# Designing a nanobody against an HMA domain

The target was an HMA domain-containing protein from the Microgenomates group.

Target sequence: MITKQIFKIEGMHCTSCSLLIEGDLEDLNGVLNAQANYVRSECLVEFDDEQLNTEVIIGTVAQIGYKLQPLT

Starting nanobody, numbered sequentially along the chain: QVQLQESGGGLVQAGGSLRLSCAASGTTDSKAIWGWYRQAPGKQREWVAGIFHRGFILYADFVKGRFTISRDNAKNTVFLQMNSLKPEDTAVYYCNRIVRYRRPGGNPWGKGTQVTVSS

Predicted complex (target, then binder):
Amino acid sequence: MITKQIFKIEGMHCTSCSLLIEGDLEDLNGVLNAQANYVRSECLVEFDDEQLNTEVIIGTVAQIGYKLQPLT
Amino acid sequence: QVQLQESGGGLVQAGGSLRLSCAASGTTDSKAIWGWYRQAPGKQREWVAGIFHRGFILYADFVKGRFTISRDNAKNTVFLQMNSLKPEDTAVYYCNRIVRYRRPGGNPWGKGTQVTVSS
Repeated sequence: MITKQIFKIEGMHCTSCSLLIEGDLEDLNGVLNAQANYVRSECLVEFDDEQLNTEVIIGTVAQIGYKLQPLT
Repeated sequence: QVQLQESGGGLVQAGGSLRLSCAASGTTDSKAIWGWYRQAPGKQREWVAGIFHRGFILYADFVKGRFTISRDNAKNTVFLQMNSLKPEDTAVYYCNRIVRYRRPGGNPWGKGTQVTVSS
């Protein structure tokens, strides 16, 4: 099933950070779209929940230094 | 085609230890994400631990320091050392690889290895 999940981003201090987050997430097999918003400190991820899960998304972003927390 | 083979499950008494292994064949990609999951009868499959391609490790909260994930890139193998096992750890344990870039056939799963912890 295709799921849209919004995450709060901690640690984002520049607009170029959003491109790194988006790029690393969109490289994962099963992620359809990732949009990181610097101003809102939020990331919208659209993914196939049969292929991966929020723990994989959180860990991918954590390994480059940013913390994601799911919003609702 | 990437194939995953888990091993190391078995029956142990509470407080015991097991070491699970999962070997991948049919790939030379060392940059995949490894995940361990478990599924008890009547429950949903749940995350246990993962090791990400740059070395970041993420454990589920219930692990509480009892399990350690590691990998051997030369052997294309991931391990889960399970200590201080409890009856509630009884489940089939699966490994999974999340690959980079979209591929037909999705992200491969292992067939699972049974872990049974008796009281």

Every structure and every conclusion about binding here came from computational prediction rather than measurement.

## CDR2 and CDR3

The first step put tyrosine in place of the binder's Phe52, in CDR2, and was predicted to be strongly deleterious. Phenylalanine had rested against Val56, Gly59 and Thr60 on a target helix; with tyrosine, the complex could not be modelled reliably. That close-fitting patch probably had no room for an added hydroxyl.

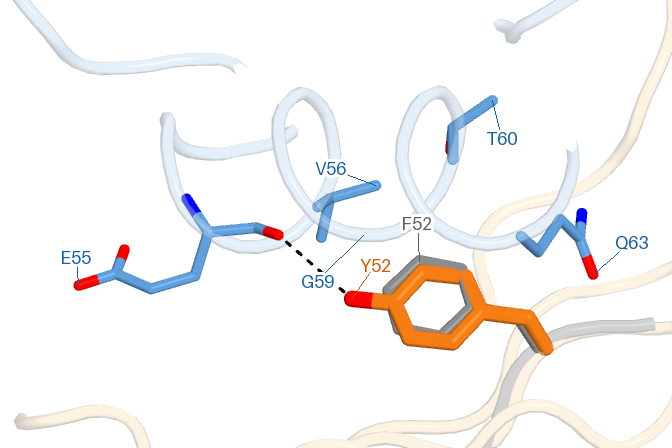
Tyrosine (orange) in place of Phe52 (gray), with target residues including Val56, Gly59 and Thr60 in blue. Each close-up shows one of several predicted models, with close polar atoms joined by dashes; the text follows the consensus of the predictions, so the two can differ.

Lysine in place of Arg102, in CDR3, was predicted to be neutral. Arginine had hydrogen-bonded to the target backbone at Val31 and Leu32, whereas lysine reached it at Glu26, Leu28 and Val31, and the binder's Arg100 gained a salt bridge to the target's Asp24. Either flexible cation could apparently find backbone oxygens here. The starting design remained the running best.

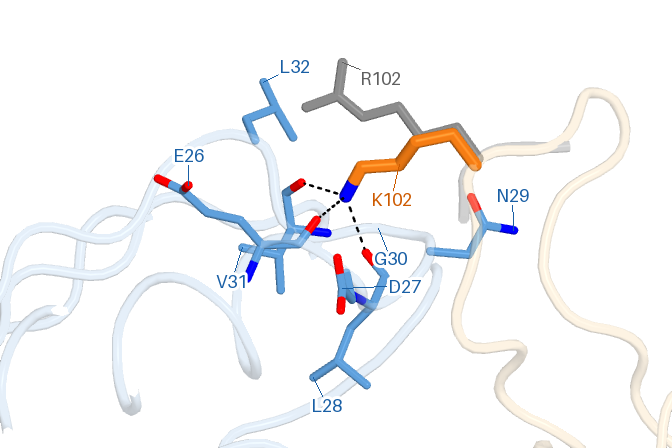
Lysine in place of Arg102, beside the target's Glu26 through Leu32.

The next step combined arginine in place of Phe52, valine in place of Tyr101 and methionine in place of Gly106. The prediction was severely harmful. Previously, Tyr101 had lain against the target's Asp27 and shared a backbone hydrogen bond with it, while Gly106 had grazed Asn29 and Gln51. The variant had no dependable pose. A charge on Phe52's largely nonpolar patch was a plausible cause, but the three mutations could not be separated.

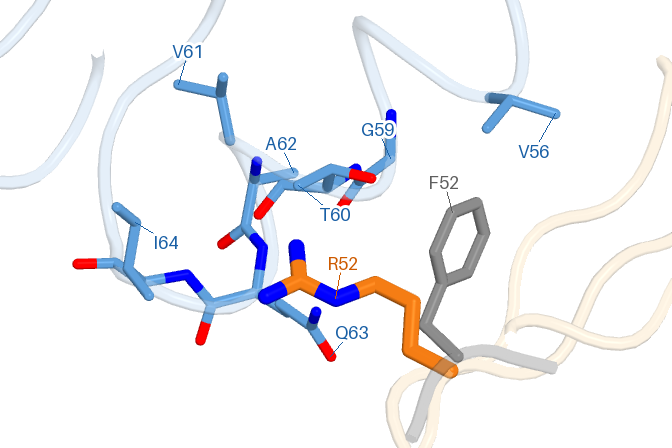
Arginine in place of Phe52, overlaid on the earlier pose near the target's Val56, Gly59 and Thr60.

Tyrosine in place of Asn107, in CDR3, was predicted to be harmful. Asparagine had made a network of hydrogen bonds with the target's Asn29 and Gln51. Tyrosine kept only some of the contacts with Asn29, and the binder's Val99, Tyr101 and Arg102 each lost an interaction. The compact amide seemed to hold the surrounding loop in a way that a bulky ring could not.

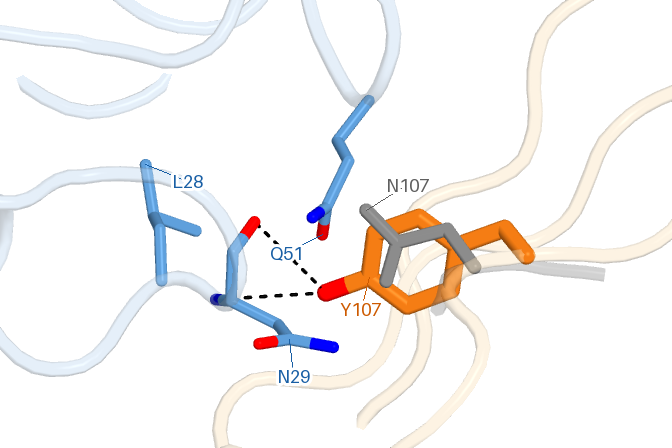
Tyrosine in place of Asn107, with the target's Leu28, Asn29 and Gln51.

## Around the target's Val56

A deleterious effect was predicted for threonine in place of Ile33, in CDR1. Isoleucine had lightly touched the target's Leu28, Val56 and Thr60; the smaller, more polar threonine brushed only Val56. The binder's Arg54 gained contact with Ile64, but its Trp47 lost Val56 and its Leu58 lost Glu55. Ile33 may have supported the packing around it despite its faint direct contacts.

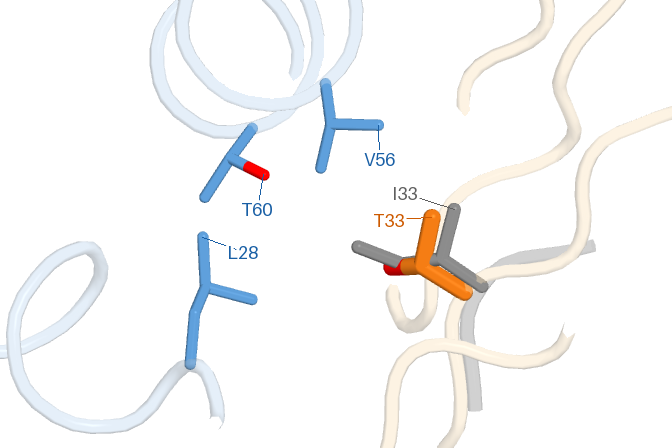
Threonine in place of Ile33, facing the target's Leu28, Val56 and Thr60.

Threonine in place of Ile98, in CDR3, was predicted to be harmless, with no gain either. It kept isoleucine's contact with the target's Val56 and added Leu52, while the binder's Arg102 lost both hydrogen bonds to the target backbone. A smaller side chain with the same branching was apparently enough here. The running best kept isoleucine.

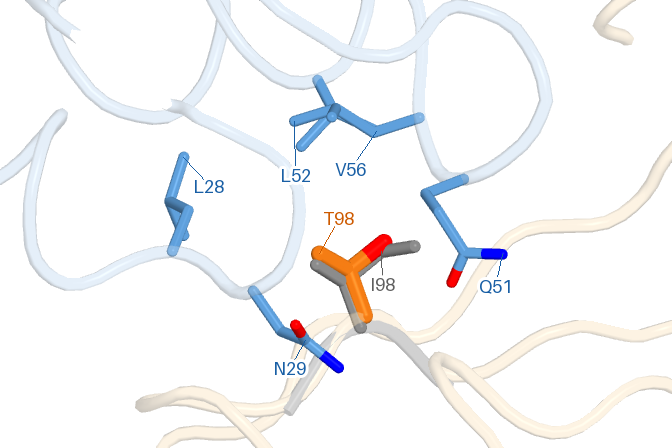
Threonine in place of Ile98, near the target's Leu28, Leu52 and Val56.

## CDR3 and the target's loops

With lysine in place of Asn107, the predicted effect was highly deleterious. The hydrogen bonds to the target's Asn29 and Gln51 vanished, leaving only packing against Gln51, and the binder's Val99 no longer leaned on Asn29. Like tyrosine, lysine presumably could not imitate a short amide that both donates and accepts hydrogen bonds.

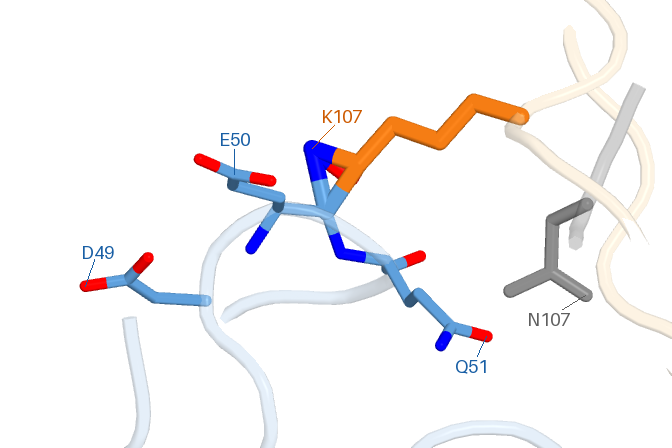
Lysine in place of Asn107 near the target's Asp49, Glu50 and Gln51, with the old binder overlaid on the new pose.

Next door, aspartate in place of Gly106 was predicted to be harmful. Both residues only skimmed the target's Asn29 and Gln51. Elsewhere, the binder's Arg100 gained a salt bridge to Asp24 and its Trp47 lost contact with Val56. These changes offered no clear explanation, though the loop may have needed glycine's backbone freedom.

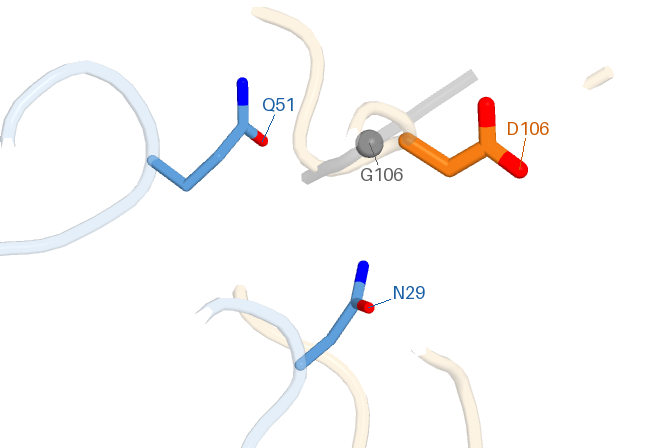
Aspartate in place of Gly106, beside the target's Asn29 and Gln51.

Leucine in place of Arg100, also in CDR3, was predicted to be beneficial, and this variant became the running best. Arginine had formed a salt bridge with the target's Asp27, whereas leucine made only glancing contact with Asp27 and Leu28. The contacts alone did not account for the gain. An exposed salt bridge can be worth little, because pairing the charges costs them water and freedom of movement.

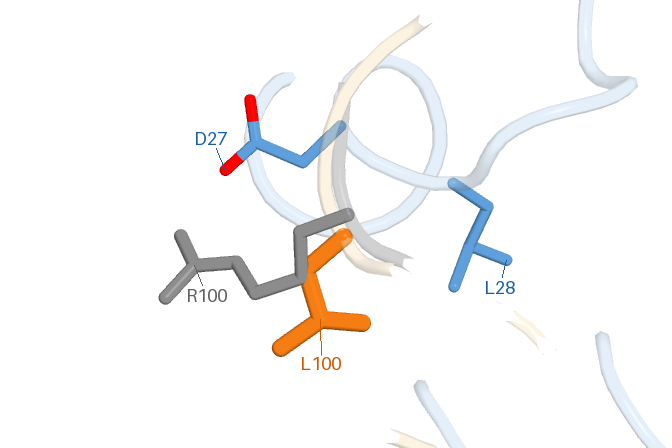
Leucine in place of Arg100, next to the target's Asp27 and Leu28.

The following step brought leucine in place of Ile98, isoleucine in place of Leu100 and tryptophan in place of Tyr101, a combination predicted to be deleterious. Residue 98, which had touched the target's Leu52 and Val56 in the running best, shifted to Leu28 and Leu52. Residues 100 and 101 kept their contacts. However, the binder's Val99 lost its backbone hydrogen bond and packing with Asn29, and Arg102 lost its bond to Leu32. Together, the new shapes may have displaced the loop.

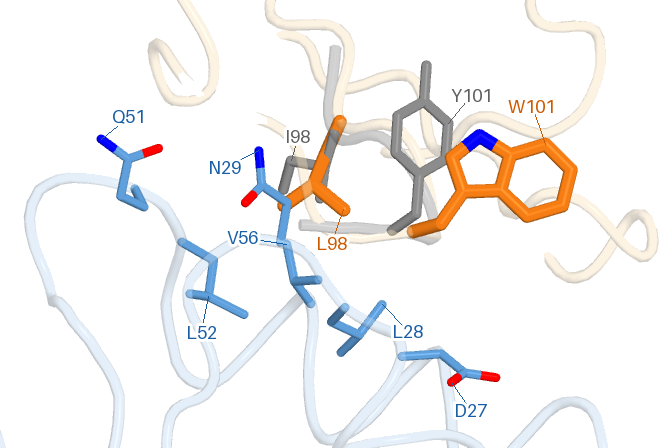
Leucine in place of Ile98 and tryptophan in place of Tyr101, with the target's Asp27, Leu28, Asn29, Leu52 and Val56.

Glutamate in place of Arg103 was predicted to be helpful and joined Leu100 in the running best. Both residues hydrogen-bonded to the target's Asn29 through their backbone, and the binder's Arg102 lost its bond to Leu32. No new contact explained the benefit; the charge reversal may have eased repulsion within CDR3.

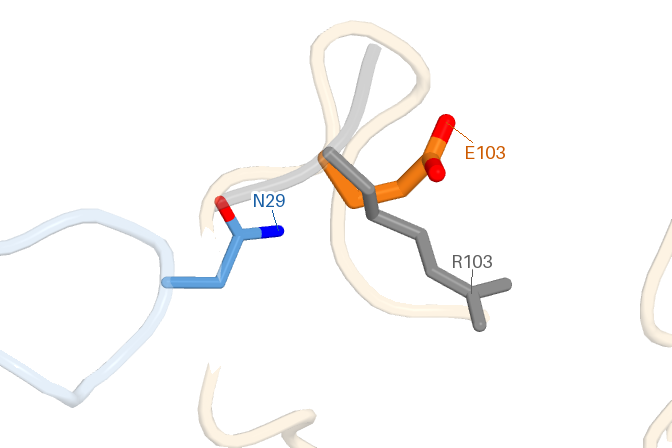
Glutamate in place of Arg103, near the target's Asn29.

For glutamate in place of Val99, the prediction was very harmful. Yet glutamate preserved both the backbone hydrogen bond and the packing with the target's Asn29, so the contacts gave no reason. Possibly this version of the loop could not accommodate another negative charge near the target's acidic residues.

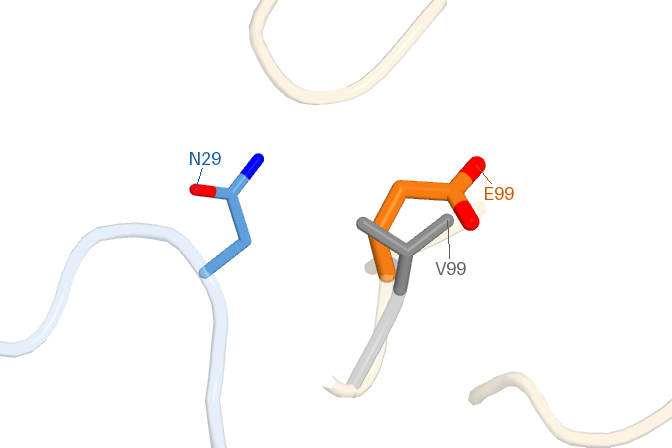
Glutamate in place of Val99, beside the target's Asn29.

## The helix face and the Asp27 loop

Threonine in place of Phe56, in CDR2, was predicted to be deleterious. The ring had covered the target's Gly59, Ala62 and Gln63, but threonine reached only Gln63. The binder's Phe52 picked up Gln63, while its Leu58 lost Glu55. Glycine and alanine leave a flat stretch on a helix, which a broad ring probably covered better.

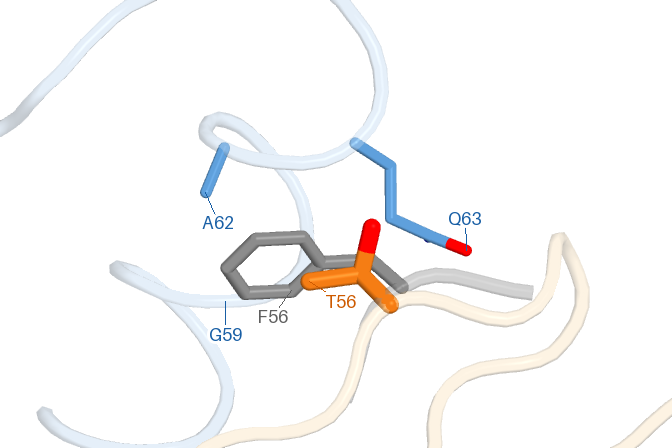
Threonine in place of Phe56, over the target's Gly59, Ala62 and Gln63.

Lysine in place of Arg102, now tried in the altered CDR3, was again predicted to be neutral and was not kept. Arginine by then only grazed the target's Asn29, while lysine made three hydrogen bonds to the backbone of Glu26, Leu28 and Val31. Such bonds evidently added little, perhaps because water served those groups equally well.

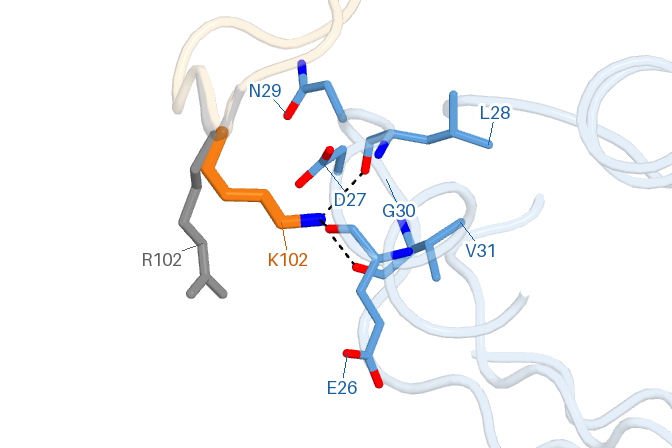
Lysine in place of Arg102, alongside the target's Glu26 through Val31.

Alanine in place of Phe56 was predicted to be harmful. Like threonine, it gave up the target's Gly59 and Ala62, and the binder's Leu58 lost Glu55. New contacts to Gln63 from the binder's Phe52, His53 and Gly55 did not compensate. With a polar and a nonpolar replacement behaving alike, the missing ring was the likely cause.

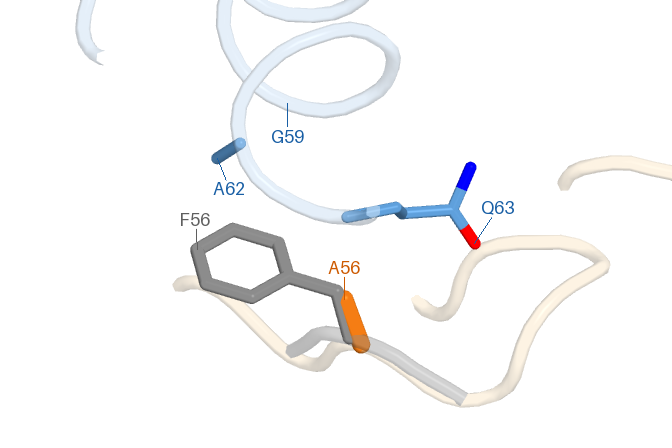
Alanine in place of Phe56, with the target's Gly59, Ala62 and Gln63.

One step then combined asparagine in place of His53, glutamate in place of Val99 and arginine in place of Tyr101. It was predicted to be beneficial, and all three entered the running best. In CDR2, asparagine kept histidine's hydrogen bond to the target's Gln63. Residues 99 and 101 kept their backbone bonds to Asn29 and Asp27, though residue 99 stopped packing against Asn29. Glu99 had been costly alone, so its effect depended on context. Arg101 may have balanced its charge, but no variant isolated that pairing.

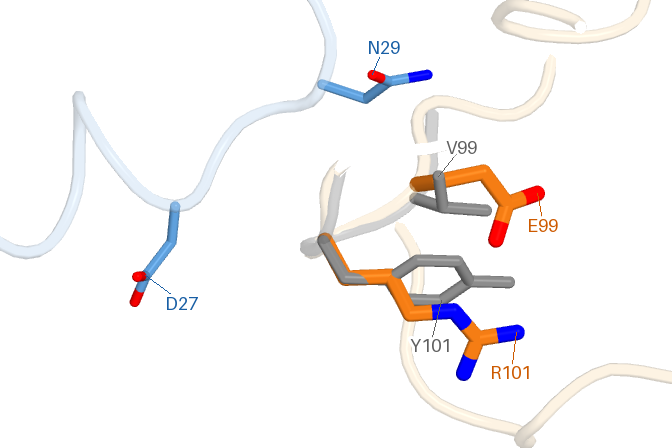
Glutamate in place of Val99 and arginine in place of Tyr101, with the target's Asp27 and Asn29.

Isoleucine in place of Leu58, in CDR2, was predicted to be strongly deleterious. Leucine had lain against the target's Glu55, whereas isoleucine lost that contact and scarcely reached Gly59. The two are the same size, but isoleucine branches closer to the backbone, which probably made it a poor fit.

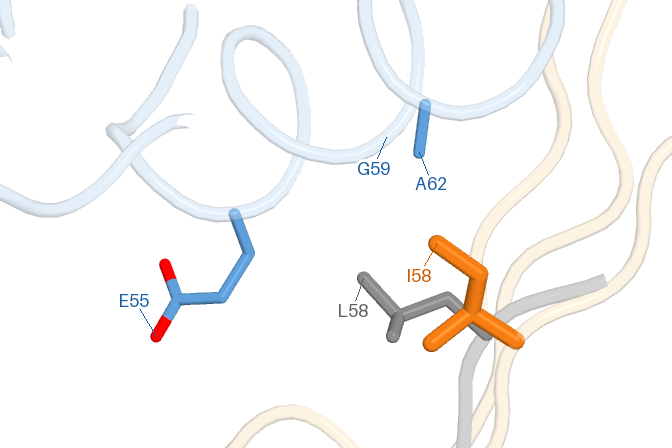
Isoleucine in place of Leu58, near the target's Glu55, Gly59 and Ala62.

## The whole interface

The best design overall carried Asn53, Glu99, Leu100, Arg101 and Glu103. It was predicted to be a large improvement on the start, with a confidently modelled interface.

Final sequence: QVQLQESGGGLVQAGGSLRLSCAASGTTDSKAIWGWYRQAPGKQREWVAGIFNRGFILYADFVKGRFTISRDNAKNTVFLQMNSLKPEDTAVYYCNRIELRREPGGNPWGKGTQVTVSS

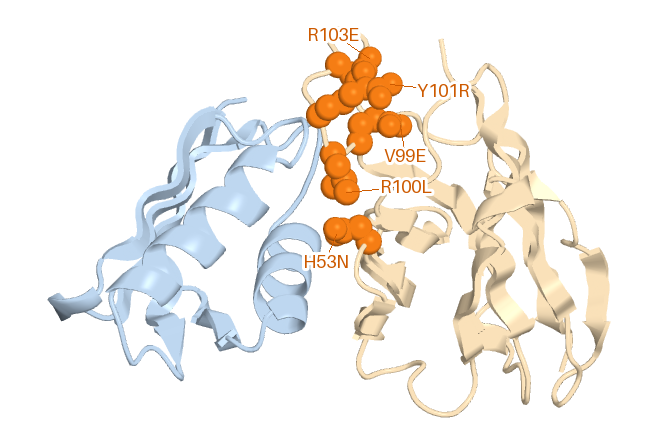
The final complex, with the target pale blue, the binder pale orange and the changed side chains as orange spheres.

Against the target helix from Glu55 to Ile64, the predictions favored closely fitted nonpolar side chains: phenylalanine at binder positions 52 and 56, leucine at 58 and isoleucine at 33. Either isoleucine or threonine served at 98. The binder's Trp47 on Glu55, Tyr37 on Asn53 and Arg54 on Asp24, Gln63 and Ile64 also contributed contacts, although none was mutated.

Along the target's loops, the predictions favored Asn107 for its hydrogen bonds to Asn29 and Gln51, glycine beside it at 106, and backbone bonds from binder positions 99, 101 and 103 to Asp27 and Asn29. Leucine at 100 and glutamate at 103 were preferred to arginine, even though the target was acidic. The changes to avoid were a hydroxyl on the ring at 52, small side chains at 56, isoleucine at 58, long or bulky residues at 107, and glutamate at 99 without its accompanying mutations.